# Nanobody mutations at the surface of a MerR family protein

## The target and its site

The target was a MerR family helix-turn-helix regulatory protein from Sulfidibacter corallicola, possibly a single domain of it. The binder was a 126-residue nanobody.

Target sequence: MTVQKPSELIFQELSSFAKKHNLNLSVKELSTWAERMFTRLNGQLVTHKEAAAMLGVSPEMMHHYRKDALIEGIPKNPHAARPHWLYQLCDVLQLKSYRASLRAKRQTSGQA

Starting nanobody: QVQLVESGGGLVQAGGSLRLSCAVSGRTSSVYVAGWFRQAPGKEREFVAGIRWRTGGTYVADSAKGRFTISRDNAKNSVYLQMDSLKPEDTALYYCAAGELGLIAFMTDEDAYDYWGQGTQVTVSS

Computed backbone of the complex, before any changes:
């Protein structure tokens, strides 16, 4: 699998931070903290604009991702005809990693 | 750290129904997605249905669409697979699984699931 789990992405960021600041943290300690952070983020929601910004795409592209079932949209008001859309933060992170994986594959294949 | 225990399997006639249950315990805050897989004798394990733990969003494999329904009960930390209109082809060992990856491309991939039950047998007679 070329897409990393959110907890693995968090681990990588914590490892980089610990190295940059000379913190003496073991792999086990870093793994524990990464898991705790994932647990806290597991319920976090972001707005349509925030999700689009995180992915580096237009809000219109974000609608396409939702309509194509590539990411689940959560209607803030499910009774509204044109709801404001929310997304799980971990879904947006996963989609970002997935898109980066696809770009890497295209560059490798196109250059061969 | 997450334990999954399946129940509800058994022998049923074609056209009948069964409801599988999966009790999820341990560090349930680590669960992002739960799903059901099945493995028939001599075949590869295949995705049946998955559910997003927090939102309840579901995805069902084409072979089960319209016949099987996945659901959850957060109060009981349980996941269910309602299987209707059962066919002999549905005979398999059914596994409950849980993991972190919830996008459709990953939800159907067994390698995306970190925790697995031991399975419950479903046998559909003709």
């Amino acid at each position: 699998m070329t897409v990393q789990k959110p907890s693995e992405l968090i681990f990588q960021e914590l490892s980089s931070f610990a190295k940059k600041h000379n913190l003496n943290l073991s792999v086990k300690e870093l793994s524990t903290w990464a898991e705790r952070m994932f647990t806290r983020l597991n319920g976090q929601l972001v707005t349509h604009k925030e999700a689009a910004a995180m992915l580096g795409v237009s809000p219109e592209m974000m609608h396409h991702y939702r309509k194509d079932a590539l990411i689940e949209g959560i209607p803030k008001n499910p009774h509204a005809a044109r709801p404001h859309w929310l997304y799980q933060l971990c879904d947006v992170l996963q989609l970002k990693s997935y898109r980066a994986s696809l770009r890497a594959k295209r560059q490798t294949s196109g250059q061969a | 750290q997450v334990q999954l225990v399946e129940s509800g399997g058994g022998l049923v006639q074609a056209g009948g129904s069964l409801r599988l249950s999966c009790a999820v315990s341990g560090r349930t805050s680590s669960v992002y997605v739960a799903g059901w897989f099945r493995q028939a004798p001599g075949k590869e394990r295949e995705f049946v249905a998955g559910i997003r733990w927090r939102t309840g969003g579901t995805y069902v494999a084409d072979s089960a669409k319209g016949r099987f329904t996945i659901s959850r009960d957060n109060a009981k930390n349980s996941v269910y697979l309602q299987m209707d209109s059962l066919k002999p082809e549905d005979t398999a060992l059914y596994y409950c699984a849980a993991g972190e990856l919830g996008l459709i491309a990953f939800m159907t991939d067994e390698d995306a699931y970190d925790y697995w039950g031991q399975g419950t047998q479903v046998t559909v007679s003709s």

Residues are numbered sequentially along each chain, not by an antibody scheme. Every structure, gain, loss and neutral effect described here was computed rather than measured.

The site brought together the target's N-terminal residues, the helix bearing Phe38 and the loop after it, the loop from Ala69 to Ile74, and the stretch from Gln88 to Tyr98. All three of the nanobody's complementarity-determining regions (CDRs) touched it. Each step mutated the current lead, the best nanobody so far, and was judged against it.

## CDR3 and its neighbors in CDR2

Step 1, Ile104Pro in CDR3, was predicted to improve binding. Isoleucine had touched only target Ala69, whereas proline also lay against Leu70 and Ile71. Its compact ring probably suited this nonpolar patch and may have stiffened the binder's loop. This design became the current lead.

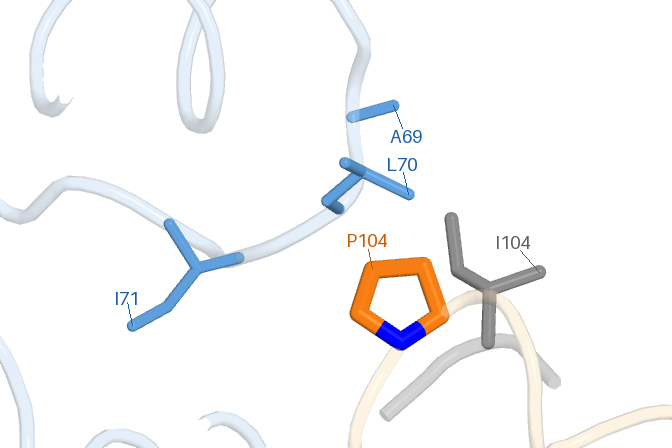
Ile104Pro beside target Ala69, Leu70 and Ile71, with the old side chain in gray, the new one in orange and target residues in blue. Only one of the repeated predictions is pictured each time, with dashes for its possible hydrogen bonds; the text follows the consensus of the predictions, so the two can differ.

In step 2, Arg54Gly + Pro104Glu was predicted to be neutral. Position 54 in CDR2 left target Gly43 and only grazed Gln88, while Glu104 retained just Ala69. Binder Leu101 gained target Val3, but hydrogen bonds to the target's Asn42 and Ser7 backbone disappeared. These mostly lost contacts did not explain the unchanged prediction. The lead was retained.

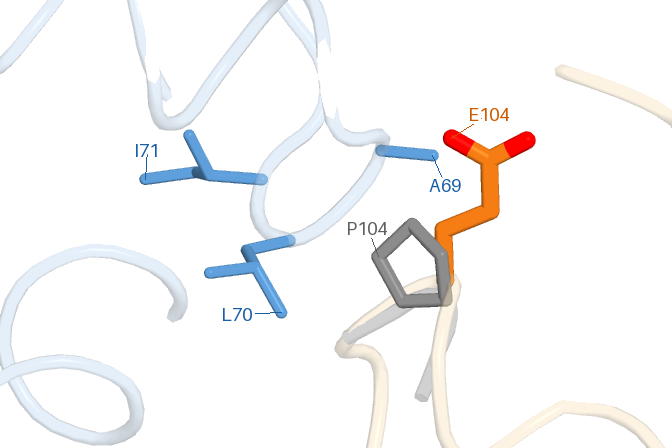
Pro104Glu with target Ala69, Leu70 and Ile71.

Step 3, Leu101Arg + Gly102Arg, gave a much poorer predicted binder and was discarded. Leu101 had rested against target Lys5 and Gln94, and the Gly102 backbone had hydrogen-bonded to Gln94. The mutant could not be placed reliably. Long cationic side chains near target Lys5 plausibly brought crowding and repulsion, though either mutation could have been responsible.

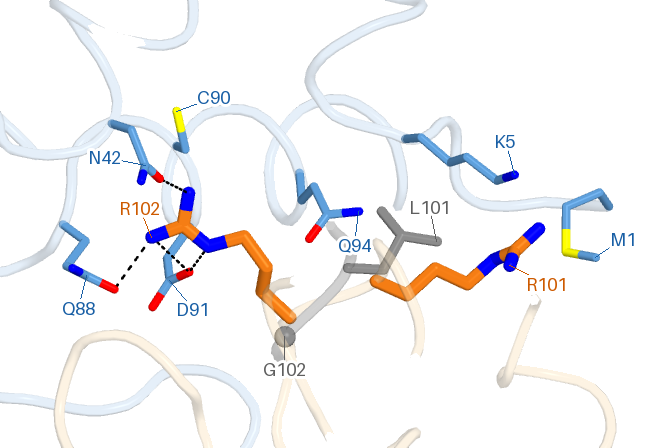
Leu101Arg + Gly102Arg amid target residues including Lys5, Asp91 and Gln94.

Predicted affinity fell in step 4 with Glu100Thr + Phe106Leu, and the lead stood. Glu100 had hydrogen-bonded to target Ser7 and, through its own backbone, to Gln94, while touching Lys5, Pro6 and Phe38. Phe106 had covered target Met1, Val3 and Tyr98. The new binding mode was uncertain, but both replacements were smaller and may have lacked the necessary reach.

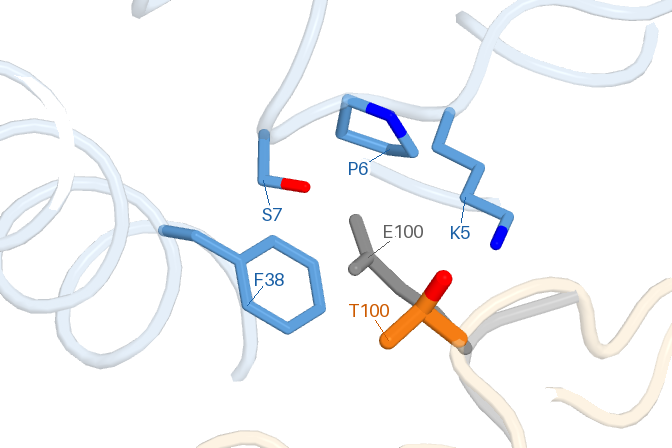
Glu100Thr near target Lys5, Pro6, Ser7 and Phe38.

Step 5, Gly57Arg + Leu101Ile, was expected to enhance affinity. Arg57 in CDR2 lay against target Glu72, which glycine had only brushed. Ile101 kept target Lys5 and exchanged polar Gln94 for nonpolar Val3, a natural partner for a branched hydrocarbon. Binder Glu100 lost target Pro6, and Leu103 lost a backbone hydrogen bond to Gln94. Both mutations were carried forward, their separate contributions unresolved.

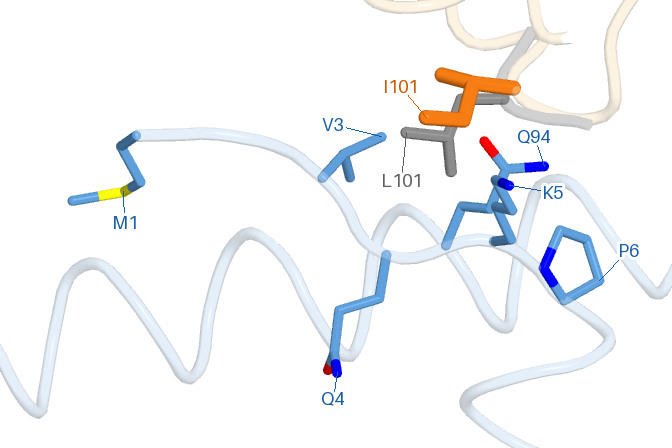
Leu101Ile among target Met1, Val3, Gln4, Lys5, Pro6 and Gln94.

In step 6, Arg54Glu + Leu103Tyr was predicted to be strongly deleterious and was rejected. Arg54 had contacted target Asn42 and Gly43, and Leu103 had nestled against Asp91, Gln94 and Leu95. No dependable complex emerged. Since removing Arg54 had been tolerated in step 2, the bulky tyrosine was a reasonable suspect, although a new negative charge at position 54 could also have interfered.

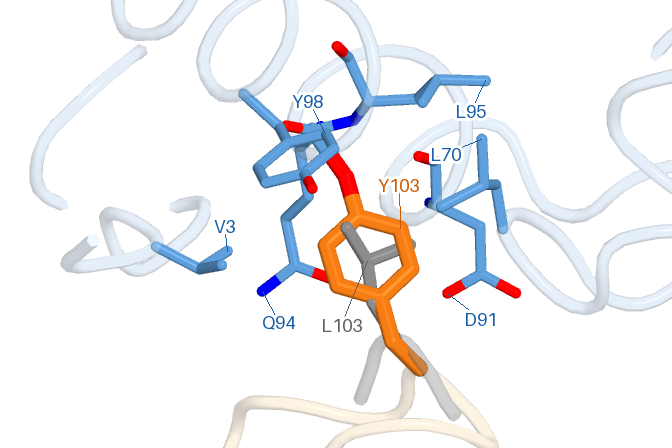
Leu103Tyr surrounded by target Val3, Leu70, Asp91, Gln94, Leu95 and Tyr98.

## CDR2 and the edge of CDR1

Step 7, Arg52Tyr, was predicted to impair binding. Arginine had formed salt bridges with target Glu72 and Asp91 and a hydrogen bond with Gln88. Tyrosine merely leaned against Glu72. A neutral ring evidently could not replace a positive charge between these acidic groups, and Arg52 stayed.

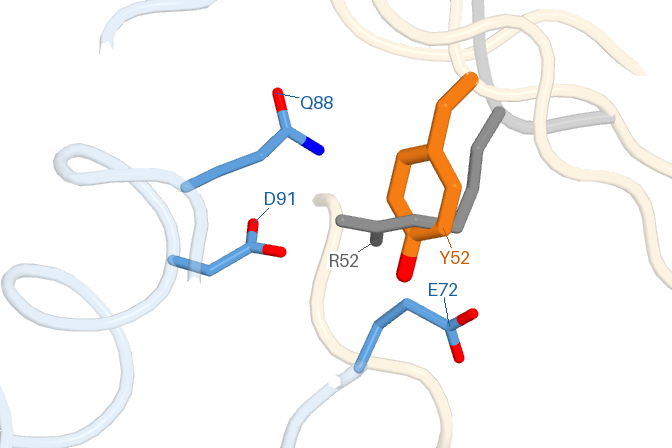
Arg52Tyr facing target Glu72, Gln88 and Asp91.

Step 8, Ser29Met in CDR1, produced a poorer predicted binder and was dropped. The backbone hydrogen bond to target Asn42 survived, but serine's contact with Thr39 did not. Farther away, binder Leu103 lost target Leu95 and Pro104 lost Leu70, suggesting that the longer side chain shifted the nanobody's seating.

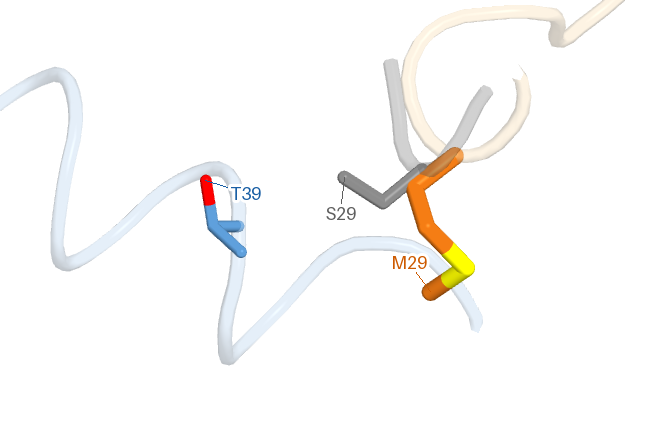
Ser29Met next to target Thr39.

With Ser29Phe in step 9, predicted affinity fell. The ring reached target Glu35 and Phe38 in place of Thr39, and the backbone still bonded to Asn42. However, binder Tyr32 lost contact with target Gln88. As with methionine, added bulk seemed to disturb packing elsewhere, so the lead kept serine.

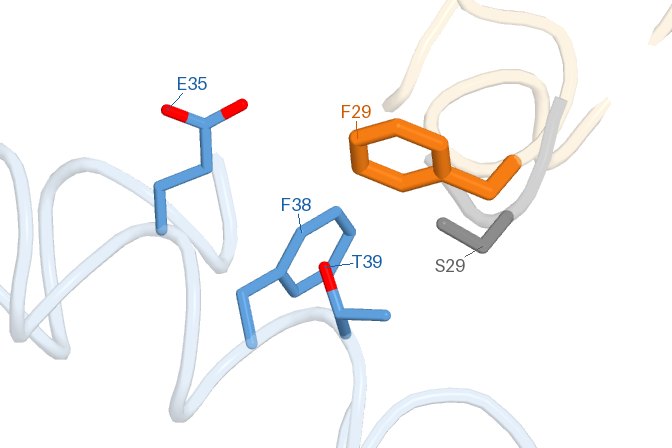
Ser29Phe alongside target Glu35, Phe38 and Thr39.

Step 10, Thr55His in CDR2, was predicted to be beneficial. Threonine had hydrogen-bonded to target Glu72 and touched Ile74 and Gln88. Histidine gave up Glu72, kept the other contacts and extended to Gly43 and Leu45. It hydrogen-bonded to the Gly43 backbone, while its own backbone bonded to Gln88. A flat, polar ring apparently suited this mixed surface, and it entered the lead.

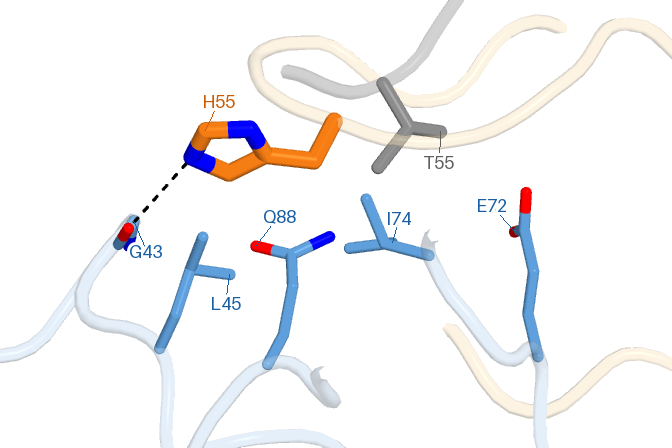
Thr55His with target Gly43, Leu45, Glu72, Ile74 and Gln88.

Step 11, Gly56Ser + Arg57Gly, yielded a better predicted binder and was adopted. Position 56 remained marginal to target Glu72, and position 57 lost its packing and backbone hydrogen bond with that residue. Meanwhile, binder Arg54 gained hydrogen bonds to the target's Asn42 backbone and Gln88, so the benefit may have come from a reshaped CDR2. Arg57, introduced in step 5, was dispensable in this setting.

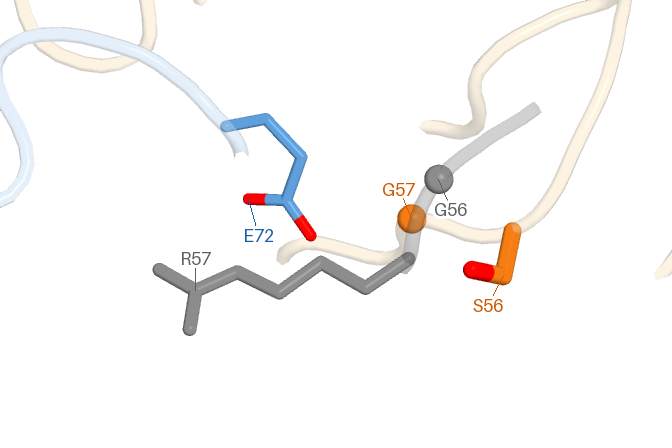
Gly56Ser + Arg57Gly near target Glu72.

## The CDR3 rim and the CDR1 face

Predicted affinity rose in step 12 with Ala105Gly + Asp109Glu, and both CDR3 mutations joined the lead. Position 105 only skimmed target Ala69 before and after. Asp109 had grazed target Met1, whereas Glu109 had no consistent partner. The contacts did not account for the gain.

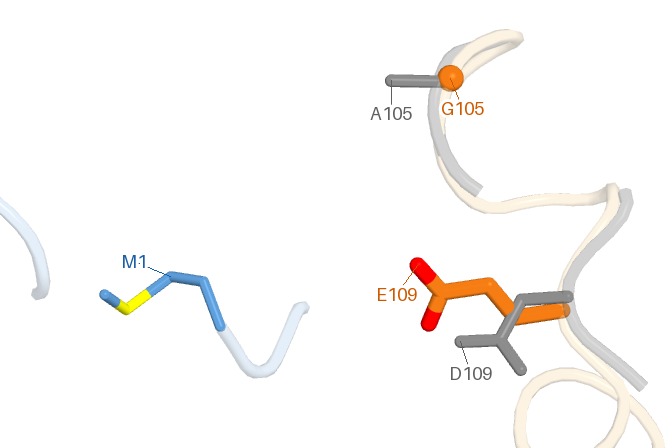
Ala105Gly + Asp109Glu, shown with target Met1.

Step 13, Ser30Ile + Ile101Leu, was expected to reduce affinity sharply and was set aside. Ile30 met target Glu35, where serine had only brushed the Phe38 region. Leu101 kept target Lys5 but traded Val3 for Met1 and Gln94. Binder Glu100 lost target Pro6 and its hydrogen bond to the Ser7 backbone, and new contacts by binder Tyr32, Arg52 and Leu103 apparently did not compensate. The result was consistent with a preference for isoleucine at position 101, but did not isolate it.

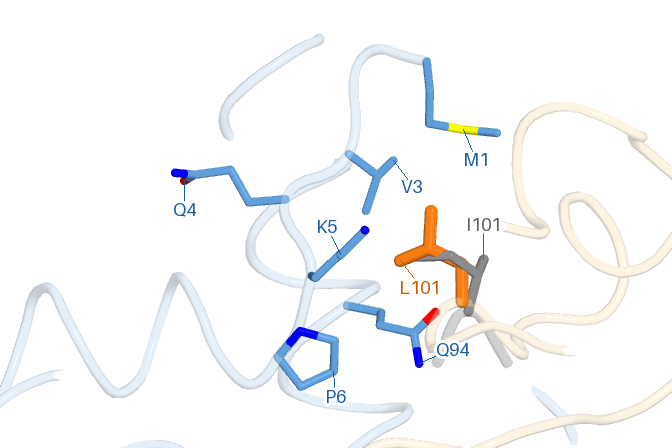
Ile101Leu beside target Met1, Val3, Gln4, Lys5, Pro6 and Gln94.

In step 14, Ser29Leu + Pro104His was predicted to be deleterious and was not kept. Leu29 added target Thr39 and preserved the backbone bond to Asn42, while His104 touched Ala69 instead of Ile71. Binder Arg52 gained a salt bridge to target Glu72. Bulk at position 29 fitted the earlier pattern, although losing proline might also have mattered.

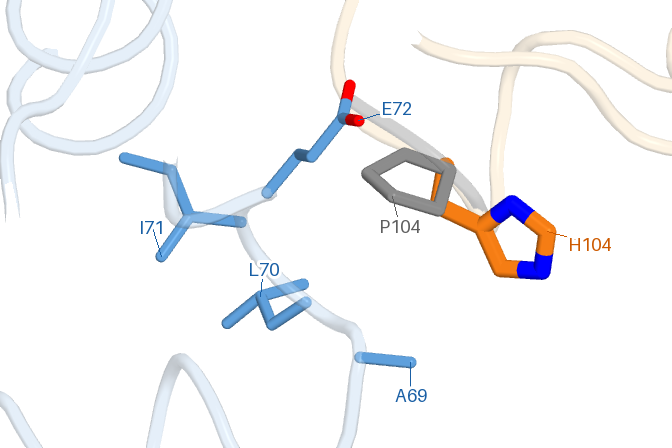
Pro104His along the target loop of Ala69, Leu70, Ile71 and Glu72.

Step 15, Tyr32Lys + Ser56Gly, was predicted to impair binding severely, leaving the lead unchanged. Tyr32 had contacted target Phe38, Asn42, Gln88, Cys90 and Asp91, hydrogen-bonding to both the side chain and backbone of Asp91. Ser56 had scarcely reached target Glu72. The mutant had no well-defined placement. Because earlier leads had carried Gly56, loss of the aromatic ring was the likelier cause.

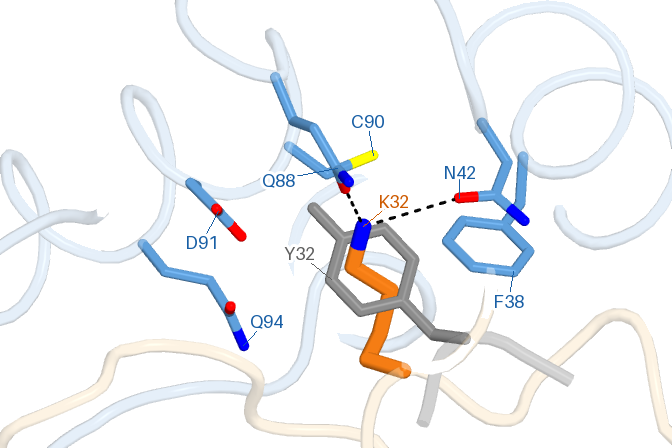
Tyr32Lys among target Phe38, Asn42, Gln88, Cys90, Asp91 and Gln94.

Step 16, Ser29Phe + Tyr32Lys, gave a far poorer predicted binder and was discarded. The model could not settle on a complex, so the fate of the Ser29 backbone bond to target Asn42 was unknown. Phe29 alone had caused a milder decline, again pointing toward position 32. Lysine could in principle pair with target Asp91, but it lacked tyrosine's broad packing surface.

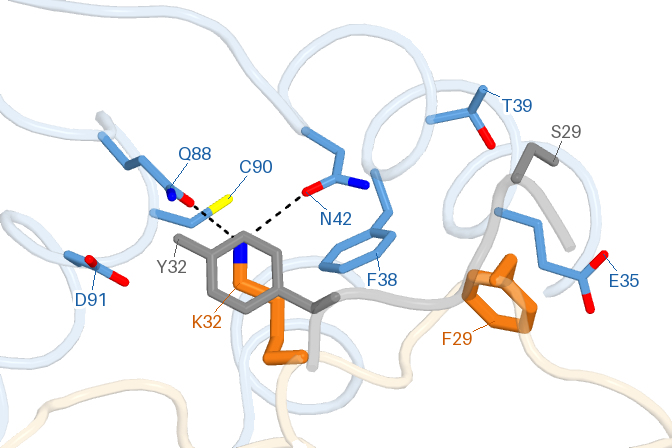
Ser29Phe + Tyr32Lys with target residues including Phe38, Asn42 and Asp91.

## The target's N-terminus and the Phe38 helix

In step 17, predicted affinity fell steeply with Ser56Met + Ile101Asn, and the lead was retained. Ser56 had been peripheral to target Glu72, whereas Ile101 had sat against Val3 and Lys5. The new arrangement was unreliable. A polar amide probably suited that hydrocarbon surface poorly, though an effect of methionine could not be excluded.

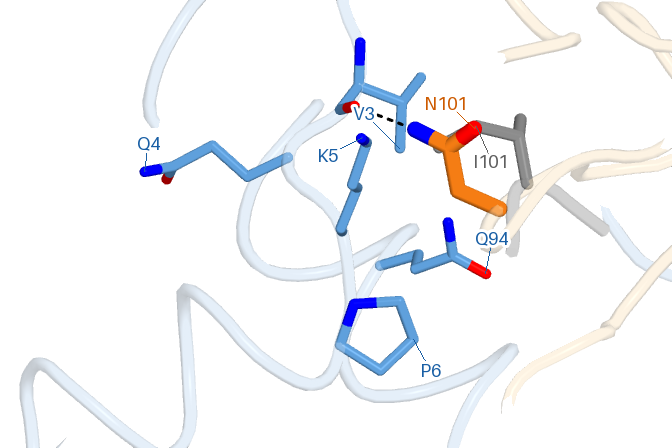
Ile101Asn near target Val3, Gln4, Lys5, Pro6 and Gln94.

Step 18, Ile101Thr alone, was predicted to be strongly deleterious and was rejected. Threonine kept target Lys5 but lost Val3. As in step 13, binder Glu100 lost target Pro6 and its bond to the Ser7 backbone, while contacts appeared at target Glu72 and Ala69. Threonine shares isoleucine's branching near the backbone, so branching alone seemed insufficient without nonpolar bulk.

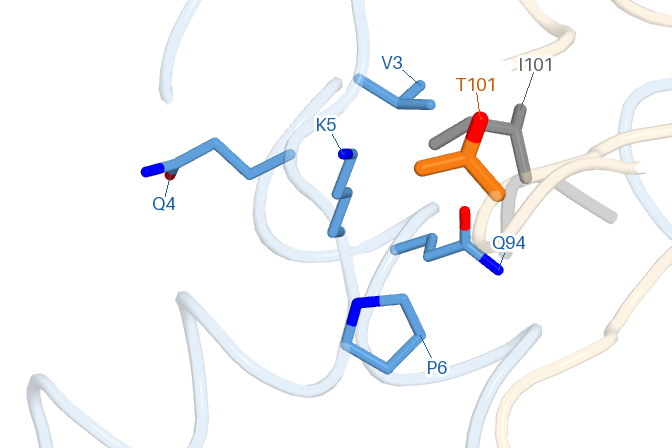
Ile101Thr facing target Val3, Gln4, Lys5, Pro6 and Gln94.

Step 19, Ser30Thr, was expected to leave affinity essentially unchanged and was not adopted. Serine had lightly touched target Phe38, Thr39 and Asn42, whereas threonine settled against Glu35 and Phe38. Binder Arg27 also reached target Glu35, and Arg52 gained a salt bridge to Glu72. Additional contacts thus brought no evident predicted benefit.

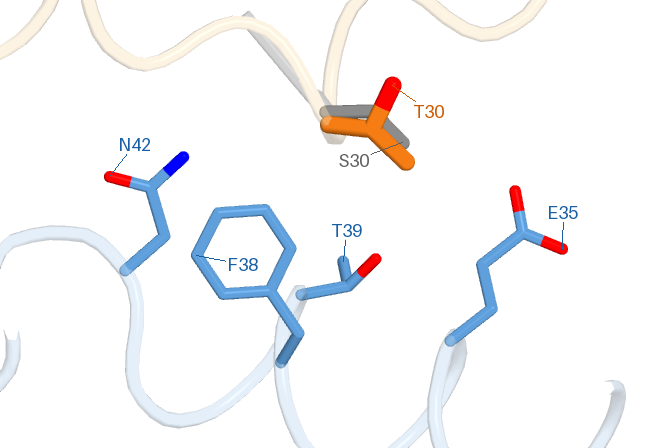
Ser30Thr beside target Glu35, Phe38, Thr39 and Asn42.

## The assembled interface

The best design overall came from step 12. It differed from the start by Thr55His + Gly56Ser + Leu101Ile + Pro at position 104 + Ala105Gly + Asp109Glu, with position 57 restored to glycine. It was a much better predicted binder than the starting nanobody, and its interface was modelled with confidence.

Final nanobody: QVQLVESGGGLVQAGGSLRLSCAVSGRTSSVYVAGWFRQAPGKEREFVAGIRWRHSGTYVADSAKGRFTISRDNAKNSVYLQMDSLKPEDTALYYCAAGEIGLPGFMTEEDAYDYWGQGTQVTVSS

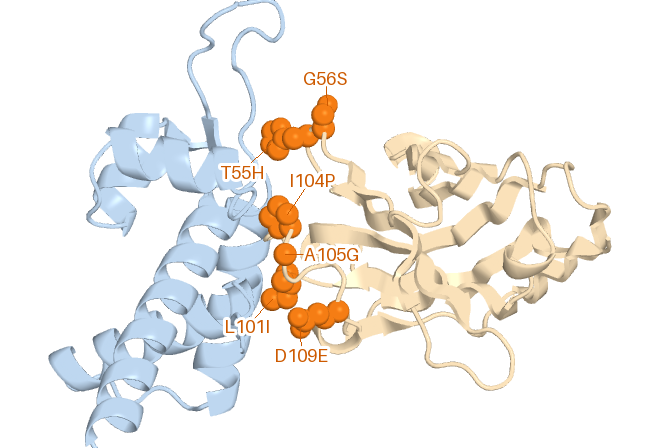
The whole final complex, with the target in pale blue, the binder in pale orange and side chains that differ from the start as orange spheres.

## What the target wants from a binder

In CDR1 and CDR2, the predictions favored an aromatic side chain able to hydrogen-bond, Tyr32, against target Phe38 and Asp91. They favored a positive Arg52 near target Glu72 and Asp91, and the polar ring of His55 across target Gly43, Leu45, Ile74 and Gln88. Position 29, whose backbone bonded to target Asn42, did best with small serine.

In CDR3, they favored nonpolar, branched Ile101 against target Val3 and Lys5, and compact Pro104 by Ile71. The modelled interface also rested on Glu100 bonding to target Ser7, Gly102 bonding to Gln94, Leu103 against Leu95 and Phe106 against Val3 and Tyr98. These residues were only mutated in pairs, so their individual importance remained uncertain. The salt bridge from binder Asp114 to target Lys5 was never tested.

The clearest changes to avoid were bulk at position 29, loss of the charge at 52 and a small polar residue at 101. Lysine at 32, arginines at 101 and 102, and tyrosine at 103 were disfavored in combination with other changes. Overall, the predictions favored preserving the fit of the whole interface over adding contacts at its edge.